Sequence changes in a minibinder designed against a RelE/StbE family toxin

The target was a bacterial addiction module toxin of the RelE/StbE family: MKVVWTEPARQDLRQIFEYIAEDSPKAASKLLSIIQERAVLLQDNPHMGRMGRVDGTRELVIAGTTYILPYRVKDNQIQILAVFHEARQWPETFELN

The starting design was a 63-residue minibinder: RNLDPDIVAELIEQYYHLLGGSIDYRAYKERVRRAGSDEEIRRIVREFLDEMDANLRAAERRR

Backbone model:
């Protein structure tokens, strides 16, 4: 099952990449490597994330970081909805198409 | 200089492969390696990210 990054999730990732890479390219590289590893595992294990705080979603905790990936399984895809820092306030709903 | 060109070049490749796409990301890697300043590296990265966003939006319109 393929992982698809929604536009909101891509914009979150871009902001994180720009912020971290300015201060520490090594930290950014480490974060991206961990995210890629977890996304590969998610392809084979779509339900490995915990039940999400928003109905119809799951949450993948990125071990070794403070980031969480909310996602859903729909249309034979794993759709990444956002890239959240753990302390970030969570929305009541995700705007999805 | 705070931005190691080799590490930033690897970041570009990592980001490209994470999101998927069909842009010439290798050209951006080479430009970063030849850059003479952190400011030039930041400009190249911004151009890369802008092209990635445009490419992925175009791909979504084709599905």
């Amino acid at each position: 099952m393929k992982v698809v990054w929604t536009e909101p999730a891509r914009q979150d990732l871009r902001q994180i990449f720009e912020y971290i890479a300015e201060d520490s390219p090594k930290a950014a590289s480490k974060l991206l490597s961990i995210i890629q590893e977890r996304a590969v595992l998610l392809q084979d294990n779509p339900h490995m994330g915990r039940m999400g705080r928003v109905d119809g979603t799951r949450e993948l905790v990125i071990a070794g970081t403070t980031y969480i990936l909310p996602y859903r399984v729909k249309d034979n895809q794993i759709q990444i909805l956002a890239v959240f820092h753990e302390a970030r306030q969570w929305p009541e709903t995700f705007e999805l198409n | 200089r705070n931005l190691d060109p080799d590490i930033v070049a690897e970041l570009i490749e990592q980001y490209y492969h994470l999101l998927g796409g069909s842009i010439d990301y290798r050209a951006y890697k080479e430009r970063v390696r030849r850059a003479g300043s952190d400011e030039e590296i930041r400009r190249i990265v911004r151009e890369f990210l802008d092209e990635m966003d445009a490419n992925l939006r175009a791909a979504e319109r084709r599905r």

The site was mostly helical, with a hydrophobic strip formed by target Trp5, Leu13, Phe17, Pro25 and Leu32, bordered by the charged Glu7, Arg10, Arg14 and Glu22. Binder helix 1 lay along the strip, and helix 3 faced the charged border. All structures and binding outcomes here were predicted computationally, and none was measured. Each variant was compared with its parent, the best design at that point.

1. L18V with L56G left predicted binding about the same, and the parent was kept. In binder helix 1, Leu18 had rested against target Trp5, Leu13, Ile35 and Gln36. The shorter valine gave up Leu13 and Ile35, but its backbone formed a hydrogen bond to Trp5. In helix 3, Gly56 lost most of the packing against target Arg10. Gains and losses may have cancelled.

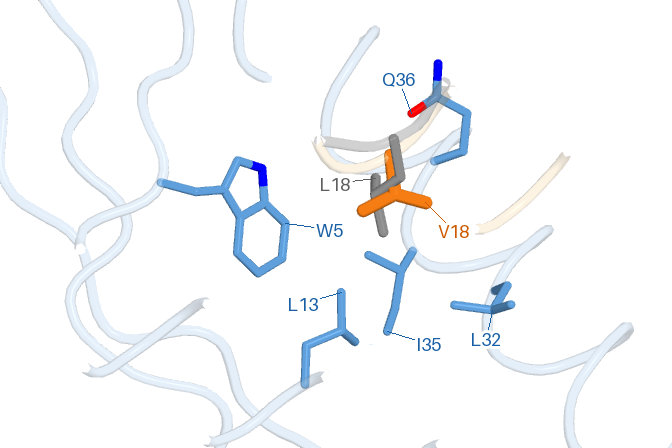
L18V is shown with the old side chain in gray, the new in orange, and target Trp5, Leu13, Leu32, Ile35 and Gln36 in blue. In every panel, a dashed line is a polar contact in that particular model; the description keeps to bonds found in a majority of the models.

2. R1Q with E60D gave a better predicted binder, which became the parent. Binder position 1, in a loop, had no lasting target contact in either form. Asp60 in helix 3, like the glutamate before it, formed a salt bridge with target Arg10 while lying near the like-charged target Glu7. These unchanged contacts did not explain the gain.

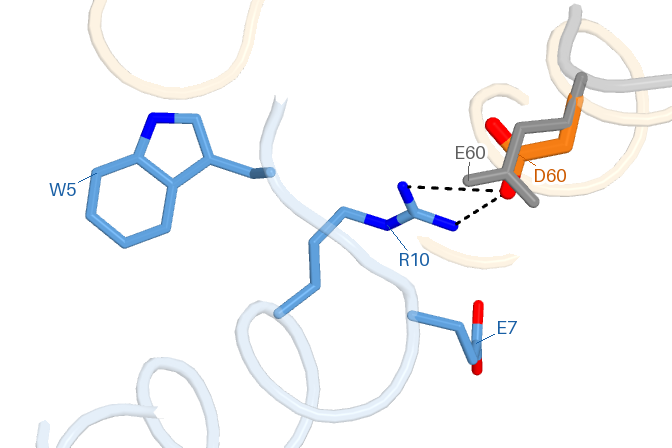
E60D is shown beside target Trp5, Glu7 and Arg10.

3. The variant carrying L3F and L18V was predicted to bind more tightly, and both changes were carried forward. At binder loop position 3, leucine had touched only target Pro25, whereas the larger phenylalanine also reached Glu22. Val18 lost target Ile35 and Gln36 but again made a backbone hydrogen bond to Trp5. Either the ring's broader contact or that bond could have contributed.

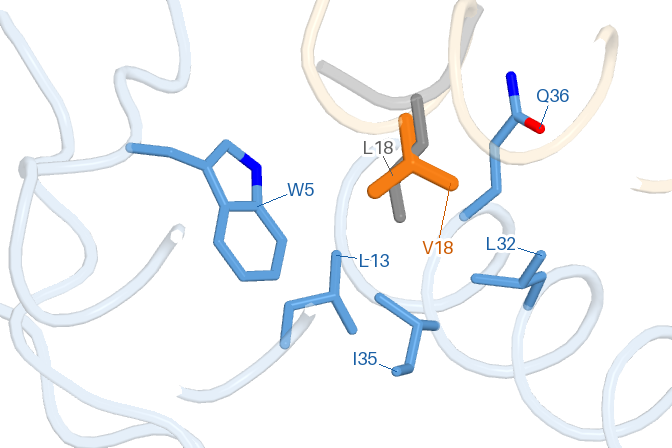
L18V appears among target Trp5, Leu13, Leu32, Ile35 and Gln36.

4. I7E, L11A and H17A, all in helix 1, were together computed to be favorable, giving a new parent. Binder Glu7 lost isoleucine's contact with target Pro25 but stayed against Lys26, whose positive charge may suit it. Ala11 kept only target Phe17 of leucine's packing partners and gained a backbone hydrogen bond to Ser29. The backbone of Ala17 bonded to target Gln36, which histidine had only grazed. Binder Val18 gained target Leu32 and Gln36, although binder Gln14 lost its hydrogen bonds. Smaller side chains may have let the helix settle differently.

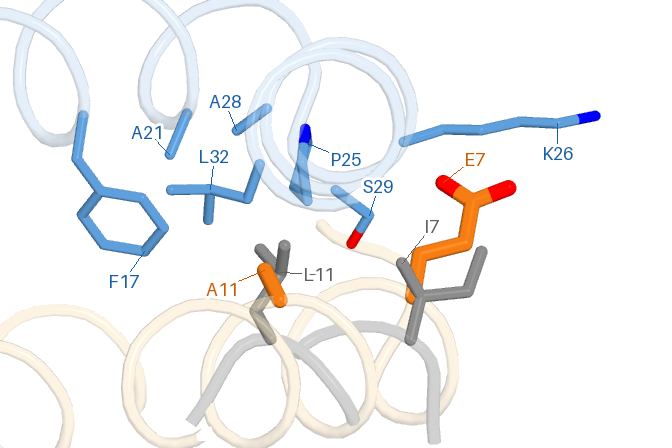
L11A and I7E are shown with target residues including Phe17, Pro25, Lys26 and Ser29.

5. F3L, E10L and V45R together were computed to be roughly neutral and were not adopted. Binder Leu3 lost target Glu22. Positions 10 and 45 had hardly met the target, but Leu10 now lay against its Ser29, and Arg45 against its Phe17 and Ala21, with a hydrogen bond to the Ala21 backbone. The added contacts brought no net benefit.

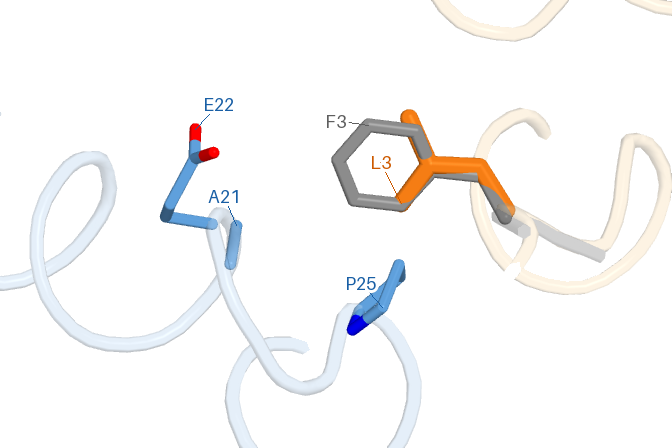
F3L is drawn with target Ala21, Glu22 and Pro25.

6. L49F with L56I made a much poorer predicted binder, and the parent stood. Binder Phe49 still contacted target Arg14, Phe17 and Glu18 but lacked leucine's backbone hydrogen bond to Arg14. Ile56 stayed against target Arg10, while binder Arg57 lost its packing with target Glu7. The bulky ring or the β-branched isoleucine may have shifted helix 3.

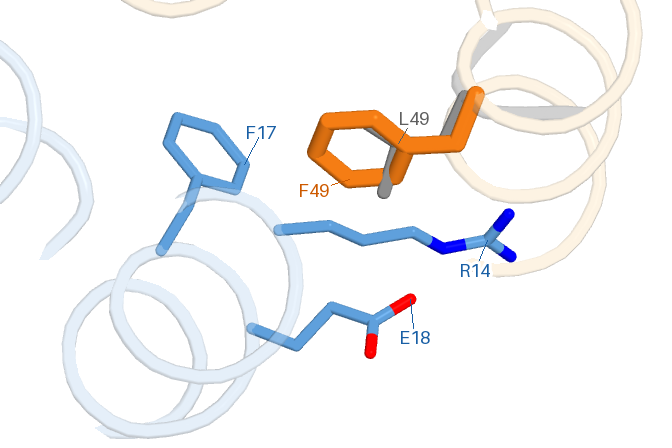
L49F is shown against target Arg14, Phe17 and Glu18.

7. E7R with L19H was computed to be strongly unfavorable and was discarded. Binder Leu19, in helix 1, had nestled among target Trp5, Arg10 and Leu13, and the more polar histidine lost Leu13. Binder Arg7 gained target Pro25 but placed a positive residue beside Lys26. Reduced hydrophobic contact and charge repulsion were both plausible costs.

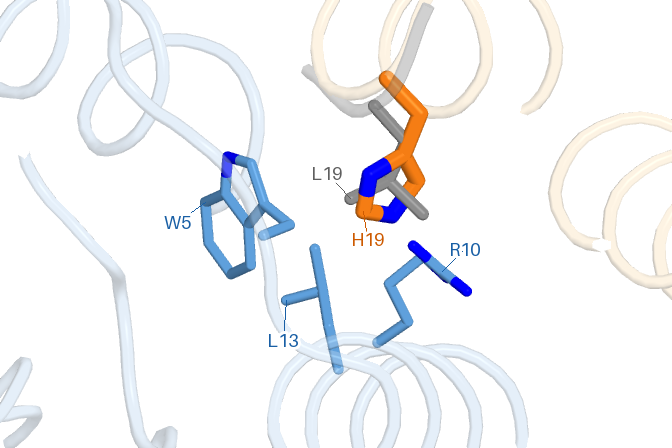
L19H appears beside target Trp5, Arg10 and Leu13.

8. With E7W and Y15M, the design was predicted to bind far more weakly, so neither was kept. Binder Tyr15, in helix 1, had spanned target Leu13, Arg14, Phe17 and Leu32. Methionine lost Arg14 and offered Phe17 no aromatic partner, which may have mattered. Binder Trp7 spread over target Pro25, Lys26 and Ser29 but removed the negative charge near Lys26.

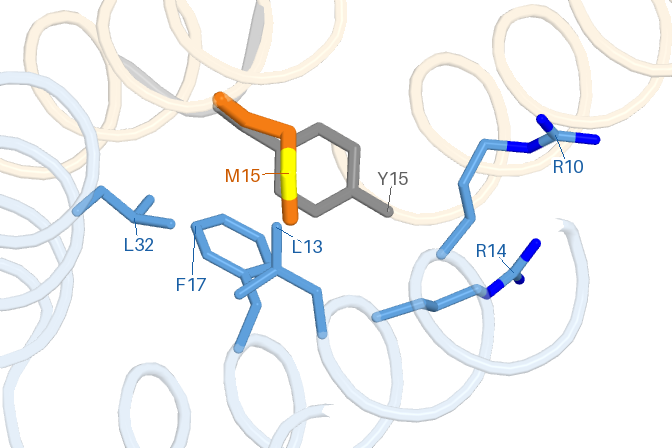
Y15M is shown with target Arg10, Leu13, Arg14, Phe17 and Leu32.

9. F3G, L19Q and R57G produced a far poorer predicted binder, which was set aside. Binder Gly3 largely withdrew from target Glu22 and Pro25, Gln19 lost target Trp5, and Gly57 lost the salt bridge to target Glu7. The bridge from binder Arg42 to target Glu22 also disappeared. With losses across the site, no single change could be blamed.

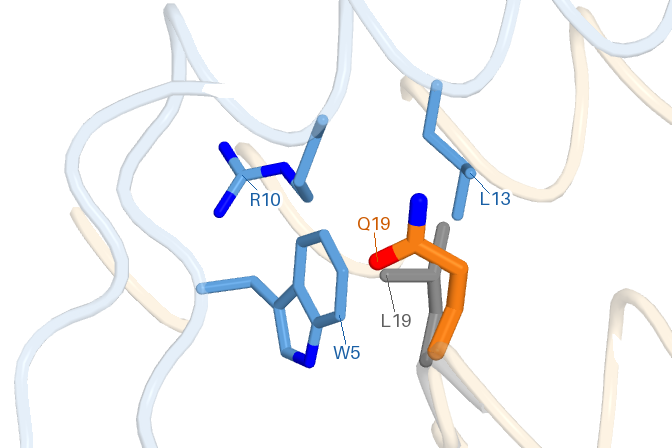
L19Q is drawn near target Trp5, Arg10 and Leu13.

10. L19K, D50E and L56F were jointly computed to be highly unfavorable, leaving the parent in place. Binder Lys19 lost target Trp5 and brought a charge to a hydrophobic patch. Glu50, despite keeping aspartate's charge, lost the salt bridge to target Arg14, and the backbone of binder Leu49 stopped bonding to that arginine. Phe56 retained the contact with target Arg10.

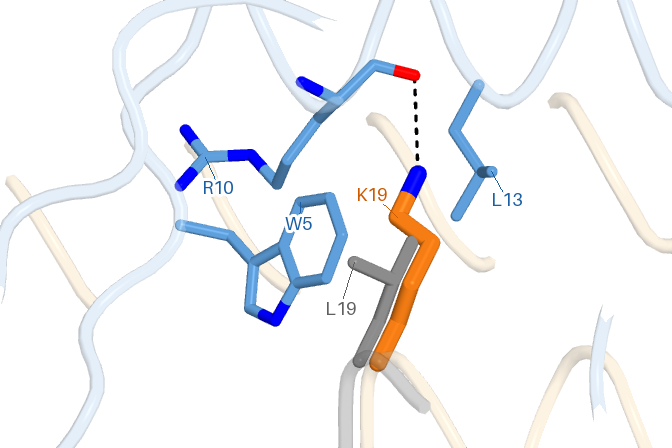
L19K is shown with target Trp5, Arg10 and Leu13.

11. The variant with Y15K and D60E was predicted to bind much more weakly and was dropped. Binder Lys15 kept only target Phe17, losing Leu13, Arg14 and Leu32. Glu60 had the same charged neighbors as aspartate. Replacing a broad ring with a flexible cation seemed the likelier cause, although D60E also undid part of variant 2.

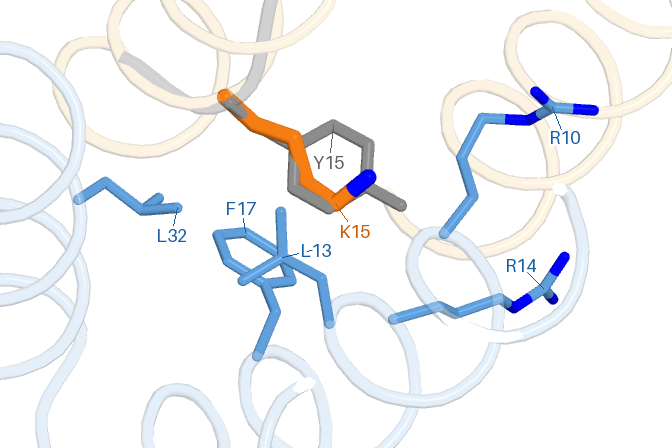
Y15K appears among target Arg10, Leu13, Arg14, Phe17 and Leu32.

12. Q14N with L19A yielded a poorer predicted binder and was not retained. Binder Asn14 formed hydrogen bonds to target Ser29, where glutamine had only packed. Ala19 was apparently too short to hold any of leucine's contacts with target Trp5, Arg10 and Leu13, a loss that may have outweighed the new bonds.

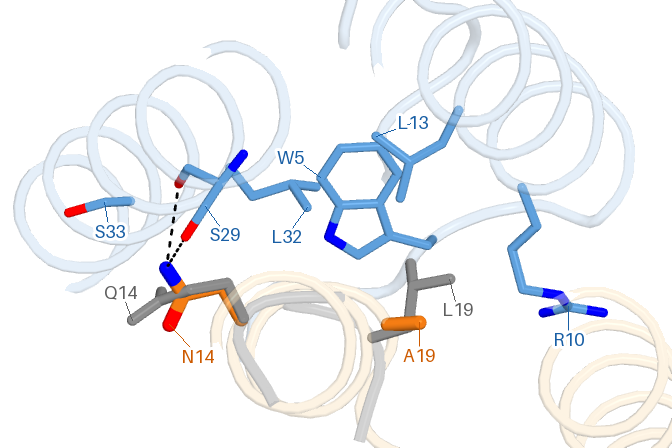
Q14N and L19A are shown with target Trp5, Arg10, Leu13, Ser29, Leu32 and Ser33.

13. Combining A11I and L19T weakened predicted binding sharply, and the parent remained. Binder Ile11 added packing with target Pro25 and Ser29 but lost alanine's backbone hydrogen bond. The small, polar Thr19 lost target Arg10 and only brushed Trp5 and Leu13, probably leaving that patch poorly covered.

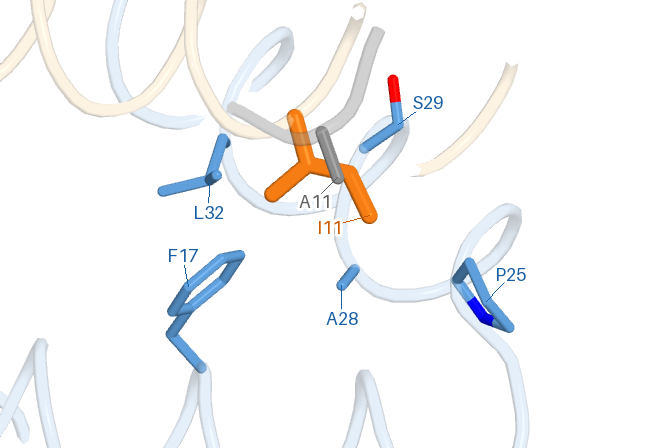
A11I is drawn with target Phe17, Pro25, Ala28, Ser29 and Leu32.

14. E10V, L19Y and L56I were computed to be unfavorable as a set and were not carried forward. Binder Val10 remained marginal at target Ser29, and Tyr19 and Ile56 kept their predecessors' partners. However, binder Tyr15 lost target Leu13 and Arg14, suggesting that a second ring one helical turn away crowded it.

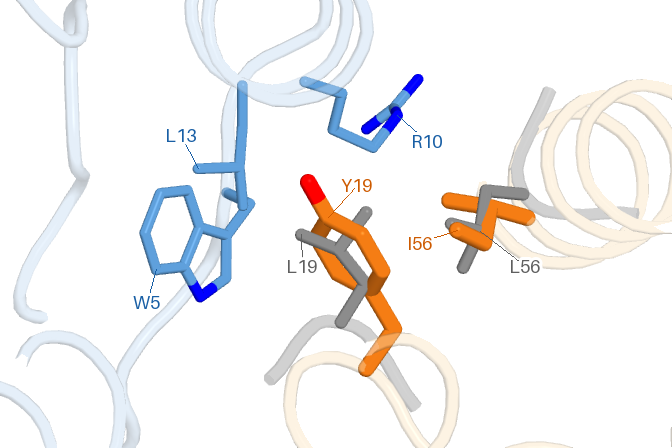
L19Y and L56I appear beside target Trp5, Arg10 and Leu13.

15. E7D, Y15K and A17L gave a much poorer predicted binder, which was rejected. In the parent, these positions had met target Lys26, the patch around Phe17, and Gln36, respectively. The variant could not be placed reliably on the target, so no new contacts could explain the result, though it shared Y15K with variant 11.

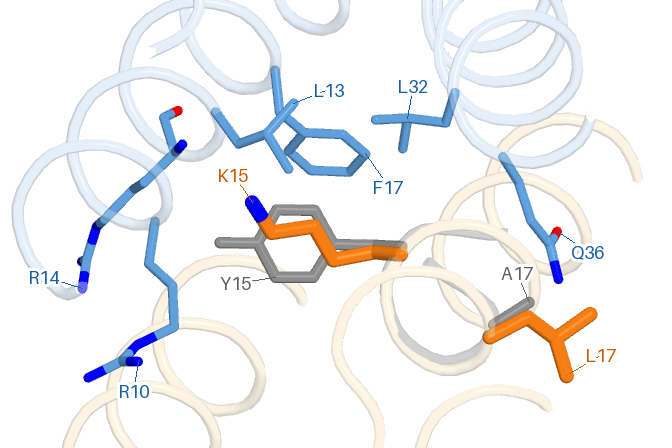
Y15K and A17L are shown with target residues including Leu13, Arg14, Phe17 and Gln36.

16. After E7V and V18L, the design was predicted to bind more weakly, and the parent was kept. Binder Val7 added target Pro25 but carried no charge to complement Lys26. Leu18 reached target Leu13 and Ile35 in place of Leu32. Meanwhile, binder Ala11 lost its bond to target Ser29 and Tyr15 lost target Arg14, hinting that helix 1 sat less well.

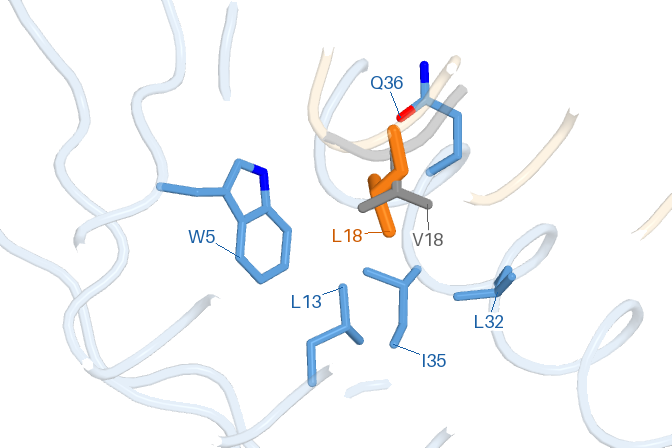
V18L is drawn among target Trp5, Leu13, Leu32, Ile35 and Gln36.

17. L19K with R63K was computed to be very unfavorable and was not adopted. Binder Lys19 gained a hydrogen bond to the backbone of target Arg10 but again lost Trp5, and Tyr15 lost target Leu13. At the binder's terminus, Arg63 had scarcely reached target Val4, whereas Lys63 lay near target Lys2, possibly adding repulsion.

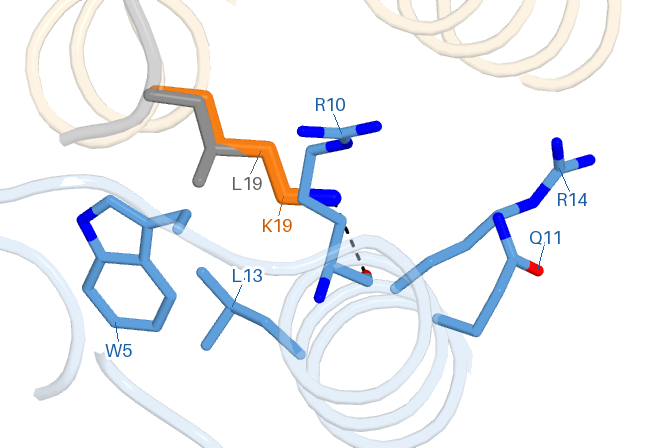
L19K appears with target Trp5, Arg10, Gln11, Leu13 and Arg14.

18. F3L with L19A was a poorer predicted binder and did not replace the parent. Binder Leu3 lost target Glu22, and Ala19 retained only a glancing contact with target Leu13. Because F3L had appeared in the neutral variant 5 and L19A in the unfavorable variant 12, the alanine was the likelier cause.

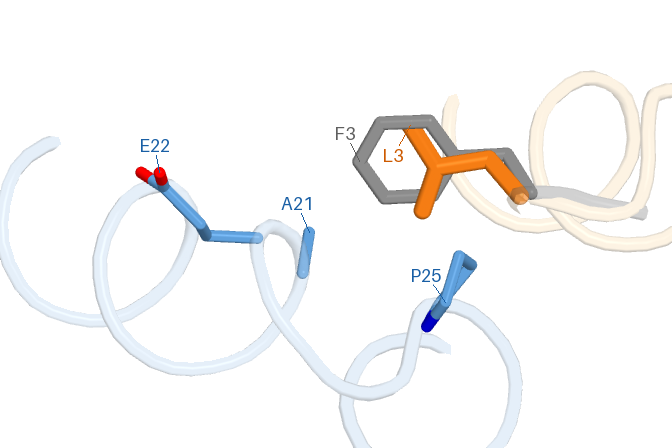
F3L is shown beside target Ala21, Glu22 and Pro25.

The best design was variant 4, carrying R1Q, L3F, I7E, L11A, H17A, L18V and E60D. It was a far better predicted binder than the starting design, and its interface was modelled with confidence.

Its sequence was: QNFDPDEVAEAIEQYYAVLGGSIDYRAYKERVRRAGSDEEIRRIVREFLDEMDANLRAADRRR

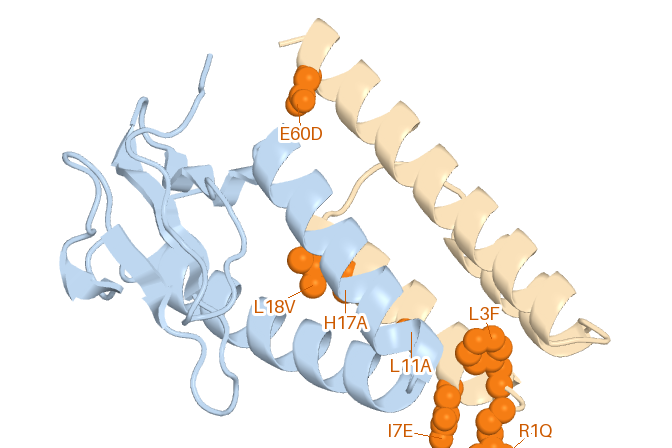
The final complex is shown with the target in pale blue, the binder in pale orange, and side chains that differ from the start as orange spheres.

Since changes always came in groups, the preferences at each position were inferred. Along the target's hydrophobic strip, the predictions favored an aromatic Tyr15 and a medium-sized aliphatic Leu19 on the binder, together covering target Trp5, Leu13, Phe17 and Leu32. Every variant replacing either fared worse. Around them, the favored binder combination was small residues at 11, 17 and 18, an aromatic ring at 3, and an acid at 7 beside target Lys26.

Along the charged border, the predictions favored keeping binder Leu49 against target Arg14 and Phe17, and Leu56 against target Arg10, amid complementary charges. Binder Asp50 and Asp53 paired with target Arg14, Asp60 with target Arg10, Arg57 with target Glu7, and Arg42 with target Glu22. The predictions argued against polar, charged, undersized or bulky residues at binder position 19 and against losing the ring at 15. More tentatively, they disfavored enlarging 49, lengthening 50 or removing the acid at 7. Extra contacts at the edge of the site did not rescue variants that disturbed the central packing.